Interviewer: This site on glyoxalase places hydrophobic side chains among charged groups and exposed backbone, so a binder has to cover greasy surface without stranding polar atoms. We start from a 65-residue helical minibinder.

Target sequence: MNVVSLRVITHDVAGLVAFYERVTGVPAAWSTPDFAELVTPSCTLAVASSRTVALFGEDSARPAANRTVIIEFRVADVDAEYRRLASLGCAFVQQPTTMPWGNRSLLFRDPDGNLINFFTPVTPEAVRRQDRRQDHRAGVPADVQGAAGRA

Starting binder: RRLTSAERRAAARELVDPFMAFQRRIRSGTATAEERRQYRNMMGSPSGRAFAGAILAERRRLQRQ

Co-folded model of the target and the binder:
Amino acid sequence: MNVVSLRVITHDVAGLVAFYERVTGVPAAWSTPDFAELVTPSCTLAVASSRTVALFGEDSARPAANRTVIIEFRVADVDAEYRRLASLGCAFVQQPTTMPWGNRSLLFRDPDGNLINFFTPVTPEAVRRQDRRQDHRAGVPADVQGAAGRA
Amino acid sequence: RRLTSAERRAAARELVDPFMAFQRRIRSGTATAEERRQYRNMMGSPSGRAFAGAILAERRRLQRQ
């Protein structure tokens, strides 16, 4: 089984989609005015209107109510992203900080208050760990990818 | 604020009816190039197919009422 997508429910699909296009550079694939997707290699971020909650029954989801799920993106250079996002006026929670597990993380909120983590692995162990996770998803054996003497 | 069952059904029809009109334009060849691209996006995605399936299931529910 695979996690293939996350779906965010919002009162303002166009506004939230535009935000994610600006901060990620991923163009949205629109299906209807109530449903769009940012397709990345590993996972899809779907954005759906609060109107679509009617399809799943009463109070199954509420817009702007997420304080537990963190939406995480691996980026090539989180310090460069921070400078760019600062010029866009993003609501930062934490400037780029190297965490004990070797990722340099930038935390900010989308217009609905969802917490976003842009991170760059910066230690050799963190890079190998993240590359193995991505290679595993692509079907490449870790022992082929993890031969450190090949560098 | 919670919606009543009648309000939820009305909201559901606001999704279902435009979607059925859209699907009819695709099938009849009268859809715009933009609409054909949107339909391909939706049907080419697991999440998009699930969304379309949920709308079609809700149409069936509404027809029984």
């Amino acid at each position: 089984m695979n996690v293939v997508s996350l779906r965010v429910i919002t009162h303002d699909v166009a506004g939230l989609v535009a935000f994610y296009e600006r901060v990620t550079g991923v163009p949205a694939a629109w299906s209807t005015p109530d449903f769009a997707e940012l397709v990345t290699p590993s996972c899809t971020l779907a954005v759906a209107s609060s109107r679509t909650v009617a399809l799943f029954g009463e109070d199954s989801a509420r817009p702007a109510a997420n304080r537990t799920v963190i939406i995480e993106f691996r980026v090539a250079d989180v310090d460069a992203e921070y400078r760019r996002l600062a010029s866009l006026g993003c609501a930062f929670v934490q400037q780029p900080t190297t965490m004990p597990w070797g990722n340099r993380s930038l935390l900010f909120r989308d217009p609905d208050g969802n917490l976003i983590n842009f991170f760059t692995p910066v230690t050799p162990e963190a890079v190998r760990r993240q590359d193995r996770r991505q290679d595993h998803r692509a079907g490449v054996p870790a022992d082929v990818q993890g031969a450190a003497g090949r560098a | 604020r919670r919606l009543t069952s009648a309000e939820r059904r009305a909201a559901a029809r606001e999704l279902v009816d435009p979607f059925m009109a859209f699907q009819r334009r695709i099938r009849s060849g009268t859809a715009t190039a933009e609409e054909r691209r949107q339909y391909r996006n939706m049907m080419g995605s697991p999440s998009g197919r699930a969304f379309a399936g949920a709308i079609l299931a809700e149409r069936r529910r509404l027809q029984r009422q």

How do the two meet?

Designer: Every structure and binding effect here comes from computation, not from measurement. The binder's first and third helices meet a target helix carrying R51, T52 and L55, while its second helix lies against strand residues A29, W30 and S31.

Interviewer: Binder A54, in the third helix, rests against target L55. What is the predicted binding consequence of A54→W?

Designer: Decline, and a large one. The variant has no reliable bound arrangement, so its contacts can't be read. A rigid indole may simply be too bulky here.

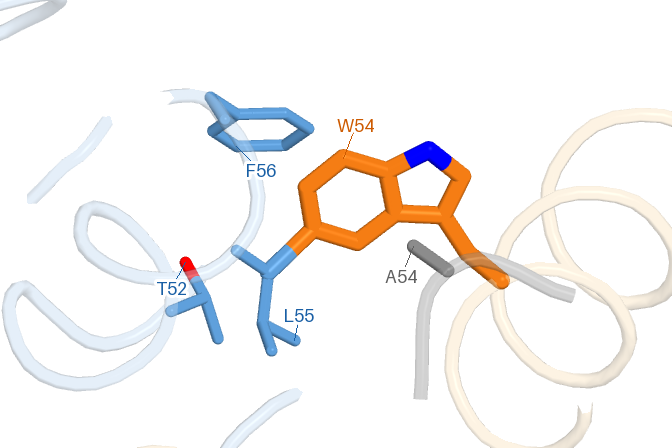
Binder A54→W near target T52, L55 and F56, with the old side chain gray, the new one orange and target residues blue. These views use one predicted model apiece and draw its polar contacts as dashes; the discussion ignores those that don't recur across predictions.

Interviewer: Binder M43, in the second helix, makes no lasting contact with the target. Is M43→F expected to enhance or reduce affinity?

Designer: Neither. Phenylalanine finds no steady partner either, which probably explains why exchanging these hydrophobic side chains matters so little. Methionine stays.

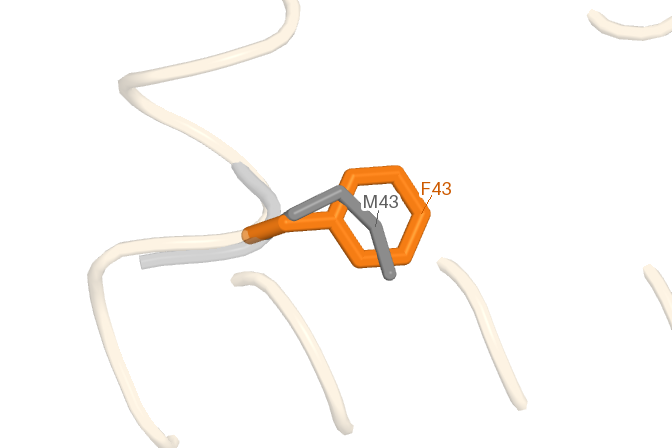
Binder M43→F, with no target residue near enough to be drawn.

Interviewer: Binder F51, in the third helix, sits against target F35, T52 and L55. In which direction does F51→H push binding?

Designer: Nowhere; predicted binding stays about level. Histidine keeps only the F35 contact, suggesting that a smaller flat ring against that aromatic residue can suffice. We keep phenylalanine.

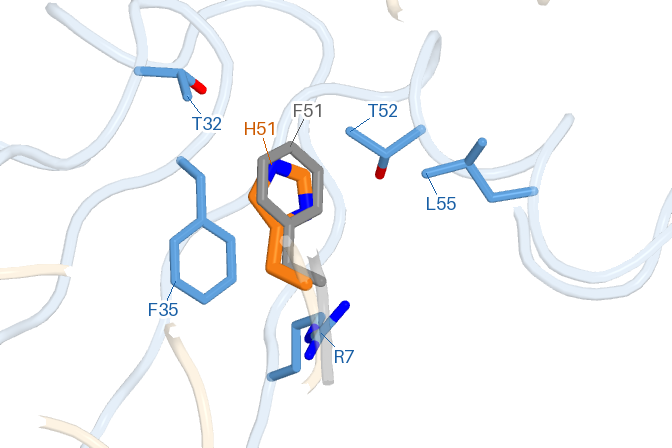
Binder F51→H among target R7, T32, F35, T52 and L55.

Interviewer: Back at binder A54, beside target L55, how does A54→Q look for binding?

Designer: Very promising: predicted binding improves greatly. Glutamine hydrogen-bonds to target R7 and lies against target F56, while binder S47 trades its side-chain bond to R7 for one to target E37. A slender, flexible side chain with a polar tip apparently reaches partners that alanine cannot, without tryptophan's bulk. This becomes the working design.

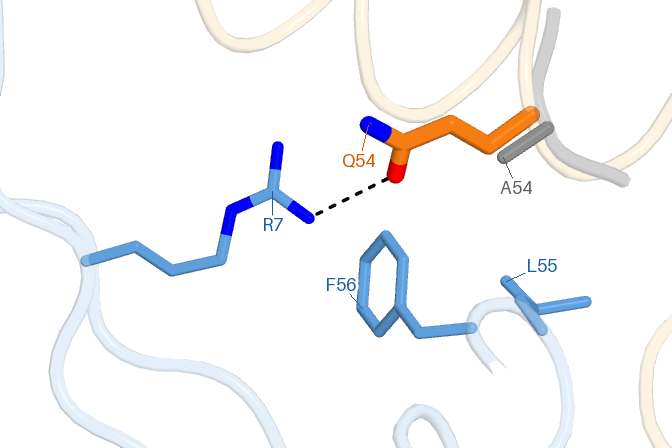
Binder A54→Q with target R7, L55 and F56.

Interviewer: Binder E14, in the first helix, hydrogen-bonds through its backbone to target R51. What is your prediction for E14→W?

Designer: Decline. It is steep, and the model cannot place the binder with confidence. Tryptophan could in principle make the same backbone bond, so the cause may be its bulk or the loss of negative charge near R51.

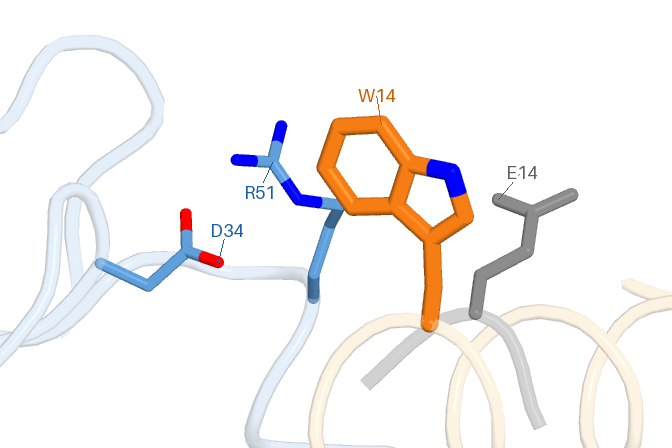
Binder E14→W beside target D34 and R51.

Interviewer: Binder E58, in the third helix, leans on target L55. Should we expect E58→A to raise or lower affinity?

Designer: It is expected to raise it. Alanine only grazes L55, but binder R61 gains a hydrogen bond to that leucine's backbone. Removing a carboxylate from beside a hydrophobic residue may lower the cost of shedding water, and may also free R61. The working design takes this replacement.

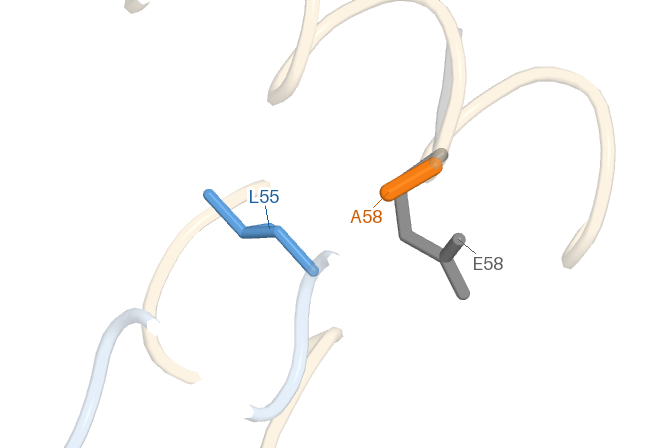
Binder E58→A next to target L55.

Interviewer: Binder A11, in the first helix, just brushes the target's A54. Which way does A11→I move binding?

Designer: Downward, in the prediction. Isoleucine makes fuller contact with that alanine, but binder R2 and R8 both lose their salt bridges to target E58. The branched side chain probably shifts this end of the binder, costing more than it adds. Alanine stays.

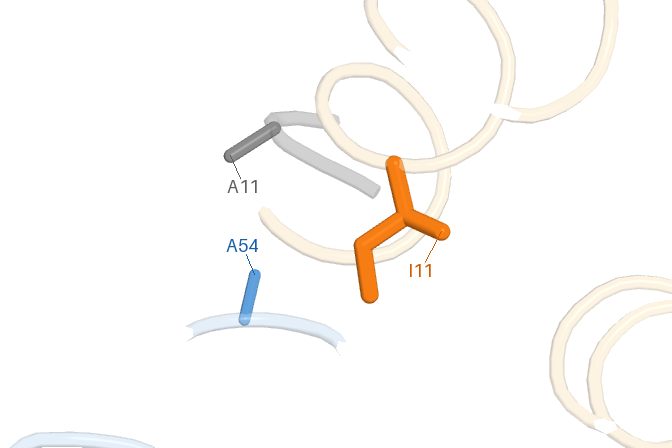
Binder A11→I opposite target A54.

Interviewer: Binder F51 touches target F35, T52 and L55. What is the outlook for F51→I?

Designer: Very poor; modelled binding deteriorates sharply. Isoleucine touches the same three residues, yet binder Q38 loses contact with target W30, and binder S47 loses its bond to target E37. Since histidine is tolerated, a flat ring may matter more here than hydrophobicity alone.

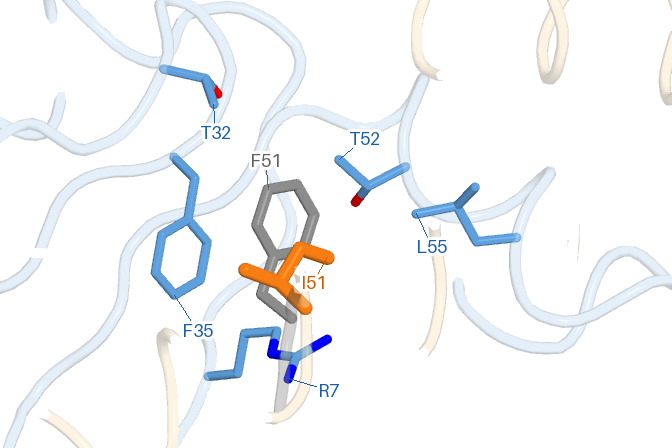
Binder F51→I among target R7, T32, F35, T52 and L55.

Interviewer: Binder N41, in the second helix, contacts target A29 and hydrogen-bonds to the backbone of target W30. Sum up the predicted effect of N41→T.

Designer: Decline. Threonine merely skims target A29 and E37, and the W30 bond disappears. Binder Q38 also leaves W30, and binder M42 loses its backbone bond to target S31. Asparagine's amide seems to have the reach to secure this helix against the strand, whereas threonine's hydroxyl falls short.

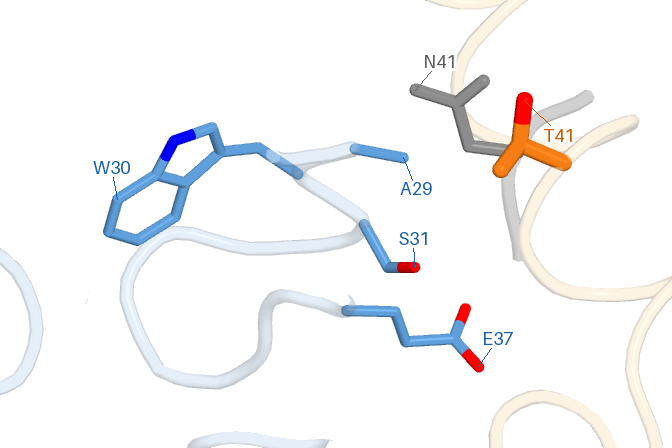
Binder N41→T with target A29, W30, S31 and E37.

Interviewer: Binder G48, in the third helix, lightly touches target F35 and E37. Where does G48→N push binding?

Designer: Far downward, as computed. Asparagine hydrogen-bonds to target S31 and E37 and presses against F35 and E37, and binder E14 gains a salt bridge to target R51. However, binder Q38 comes away from target W30 and S31, and binder R2 loses its salt bridge to target E58. A side chain in this close approach probably wedges other parts of the interface apart.

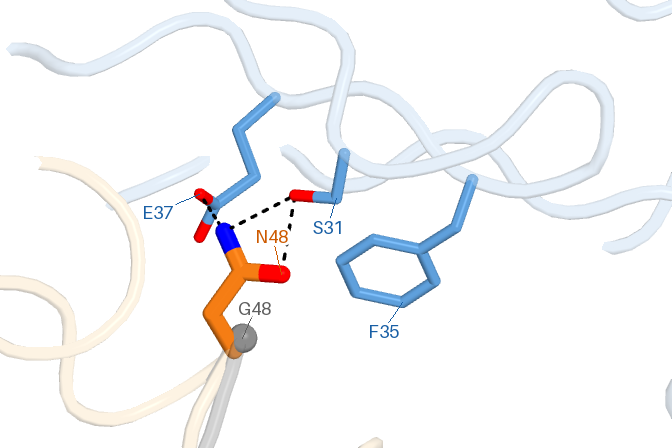
Binder G48→N near target S31, F35 and E37.

Interviewer: Take binder F51 again, against target F35, T52 and L55. Is F51→W expected to be affinity-enhancing or affinity-reducing?

Designer: Expected to be strongly reducing. Tryptophan retains all three partners, but binder I55 loses its contact with target L55, perhaps because the larger ring props the helices apart. Taken together, histidine, isoleucine and tryptophan suggest a space shaped for a single flat ring.

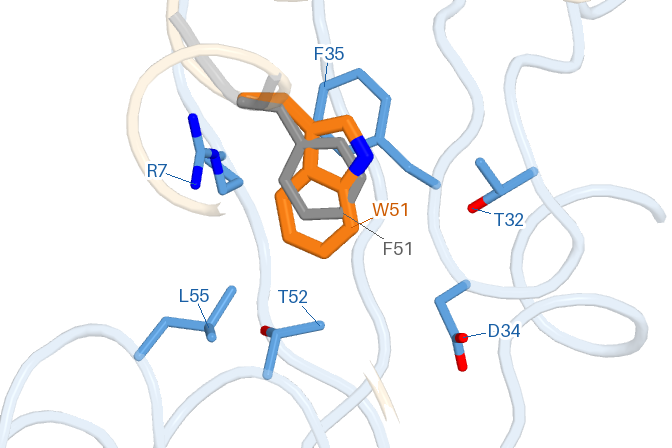
Binder F51→W among target R7, T32, D34, F35, T52 and L55.

Interviewer: Binder S47, early in the third helix, hydrogen-bonds to target E37. How does S47→N look?

Designer: Poor; predicted binding weakens. Asparagine keeps that bond, adds one to target S5 and touches target F35. Binder L3 and F19 also pick up target E58 and T32, respectively. But three binder-to-target links go: Q54 to R7, M42 to S31, and the R2 salt bridge to E58. Accommodating the larger residue seems to pull the binder from a better position, so serine stays.

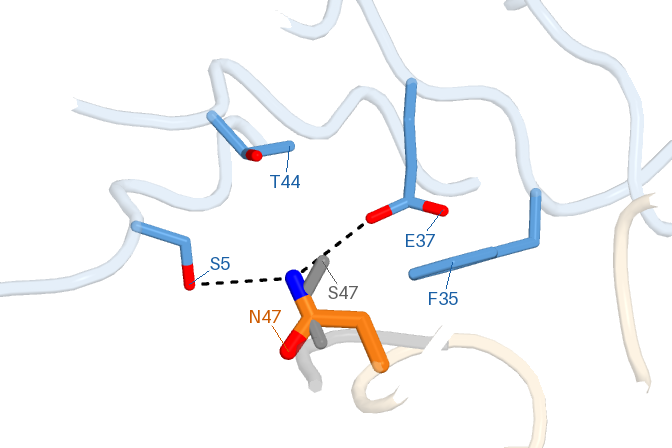
Binder S47→N with target S5, F35, E37 and T44.

Interviewer: In the first helix, binder R8 lies against target E58 and forms a salt bridge with it, while binder P18 has no regular target partner. A verdict on R8→N/P18→A?

Designer: Improvement, by prediction. Binder N8 hydrogen-bonds to target E58 and contacts both it and target A54. Binder S5 also bonds to E58, binder A12 settles against A54, and binder R2 moves from E58 to target D59. The shorter residue may permit a closer fit, and replacing proline may steady the helix, but their contributions can't be separated. Both enter the working design.

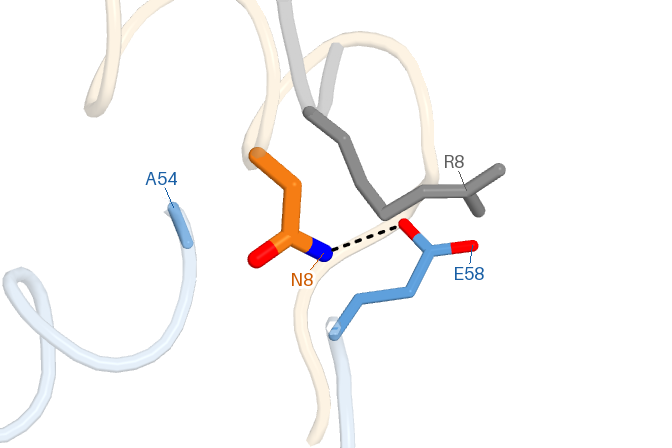
Binder R8→N beside target A54 and E58.

Interviewer: Binder Q54 bonds to target R7 and rests on target F56. In which direction does Q54→N take binding?

Designer: It stays about where it is in the model. Asparagine preserves both interactions and adds contact with target L55, although binder N8 loses its hydrogen bond to target E58. Either amide appears able to serve R7. The working design keeps glutamine.

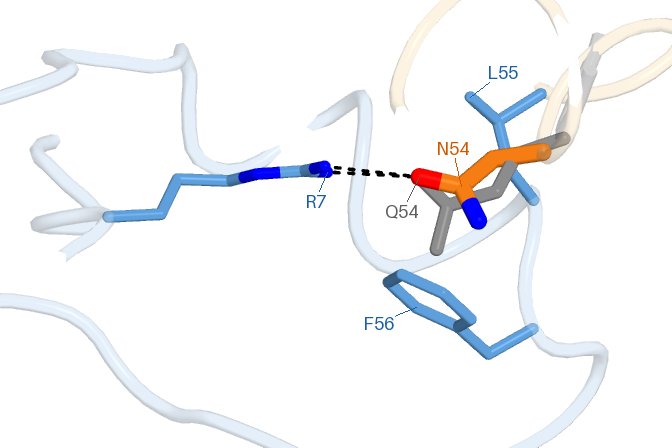
Binder Q54→N with target R7, L55 and F56.

Interviewer: Binder L15, in the first helix, nestles among target D34, R51, T52 and L55. What are the prospects for L15→Y?

Designer: Poor, with a large predicted loss of binding. Tyrosine hydrogen-bonds to D34 and still touches D34, T52 and L55, but it loses R51, and the salt bridge from binder E14 to R51 goes too. The long ring may displace that arginine, a cost the new bond apparently cannot repay.

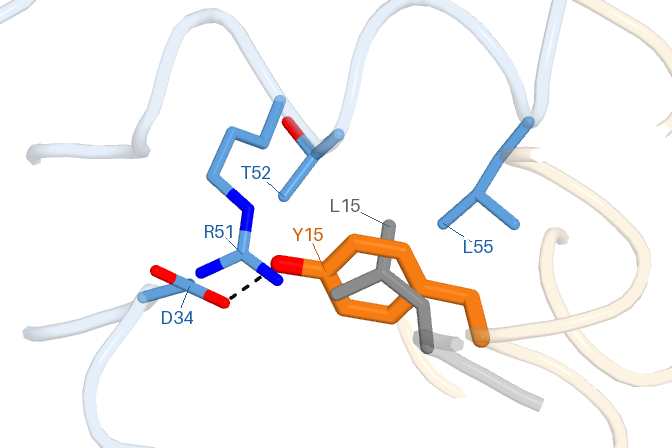
Binder L15→Y among target D34, R51, T52 and L55.

Interviewer: Binder N8 contacts target A54 and E58, hydrogen-bonding to the latter, and binder A12 touches the same alanine. Give me a word for the predicted effect of N8→K/A12→L.

Designer: Decline, by a wide margin. Lysine forms salt bridges with target E58 and D59, leucine still meets target A54, and binder Q54 gains target L55. Yet binder R2 leaves D59, binder L15 leaves target R51, and binder M42 loses its backbone bond to target S31. Added bulk may lift the first helix, though neither replacement can be blamed alone.

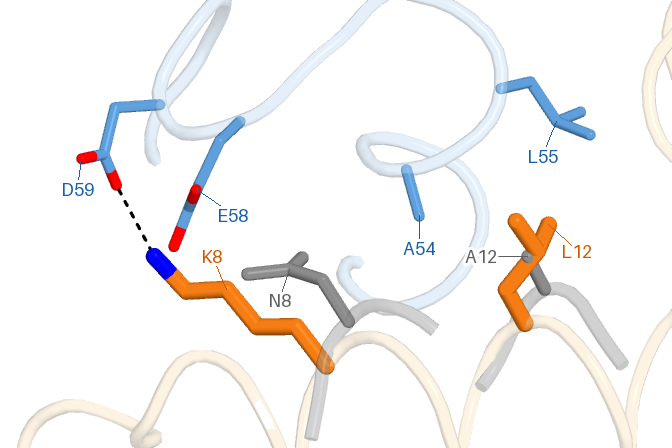
Binder N8→K/A12→L near target A54, L55, E58 and D59.

Interviewer: Binder S47 still has its hydrogen bond to target E37. Would you expect S47→G to strengthen or weaken affinity?

Designer: I would expect neither. Glycine gives up the bond and only brushes target R7, F35 and E37. Considering asparagine's result, smallness seems more important here than the hydroxyl. Serine is retained.

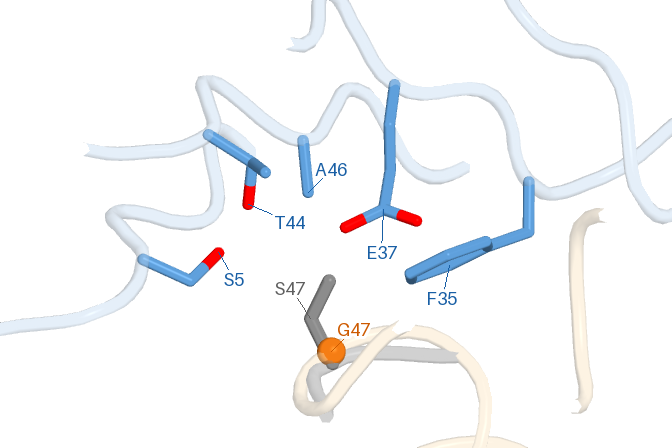
Binder S47→G with target S5, F35, E37, T44 and A46.

Interviewer: Binder F22, in the first helix, makes glancing contact with target S31 and T32. How does F22→W look for binding?

Designer: Unremarkable, with predicted binding essentially unchanged. Tryptophan lies more fully against both residues, and the contacts don't explain why that brings no benefit. Phenylalanine stays.

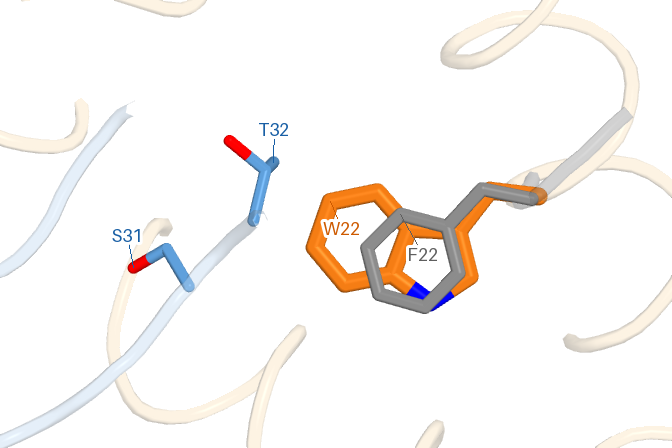
Binder F22→W beside target S31 and T32.

Interviewer: Which design comes out best overall?

Designer: The one carrying R8→N/P18→A/A54→Q/E58→A. It is predicted to bind far better than the starting binder, and its interface is modelled with confidence.

Final binder: RRLTSAENRAAARELVDAFMAFQRRIRSGTATAEERRQYRNMMGSPSGRAFAGQILAARRRLQRQ

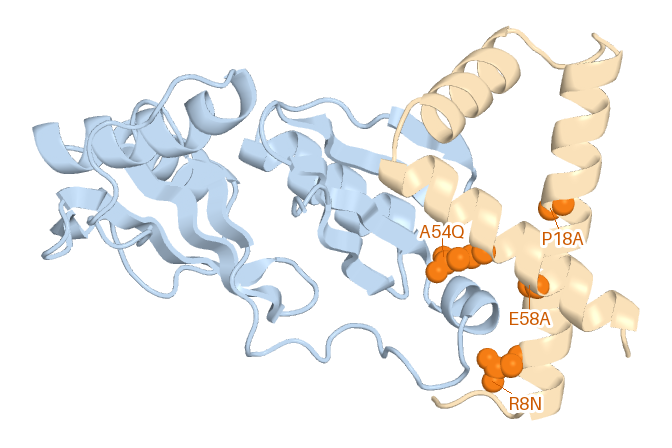
The whole final complex, with the target pale blue, the binder pale orange and side chains that differ from the start as orange spheres.

Interviewer: What does this target want from a binder?

Designer: The predictions favor a closely fitted hydrophobic centre, with binder L15, F51 and I55 gathered around target L55. Leucine suits position 15, and position 51 prefers a single flat ring against target F35. Beside them, binder position 54 favors an amide that reaches target R7 and F56. Alanine is preferred to glutamate at 58, with binder R61 bonding to the backbone of target L55.

Polar contacts surround that centre. Binder N41 holds the backbone of target W30, flanked by binder Q38 and M42 on the same strand, and binder E14 pairs with target R51. Binder S5 and N8 engage target E58, with asparagine at 8 favored in combination with alanine at 18.

The predictions also favor small residues at binder positions 11, 47 and 48. They argue against tryptophan at 14, 51 or 54, tyrosine at 15, threonine at 41, isoleucine at 51, and lysine at 8 together with leucine at 12. Above all, avoid gaining a local contact with a side chain whose bulk dislodges contacts elsewhere.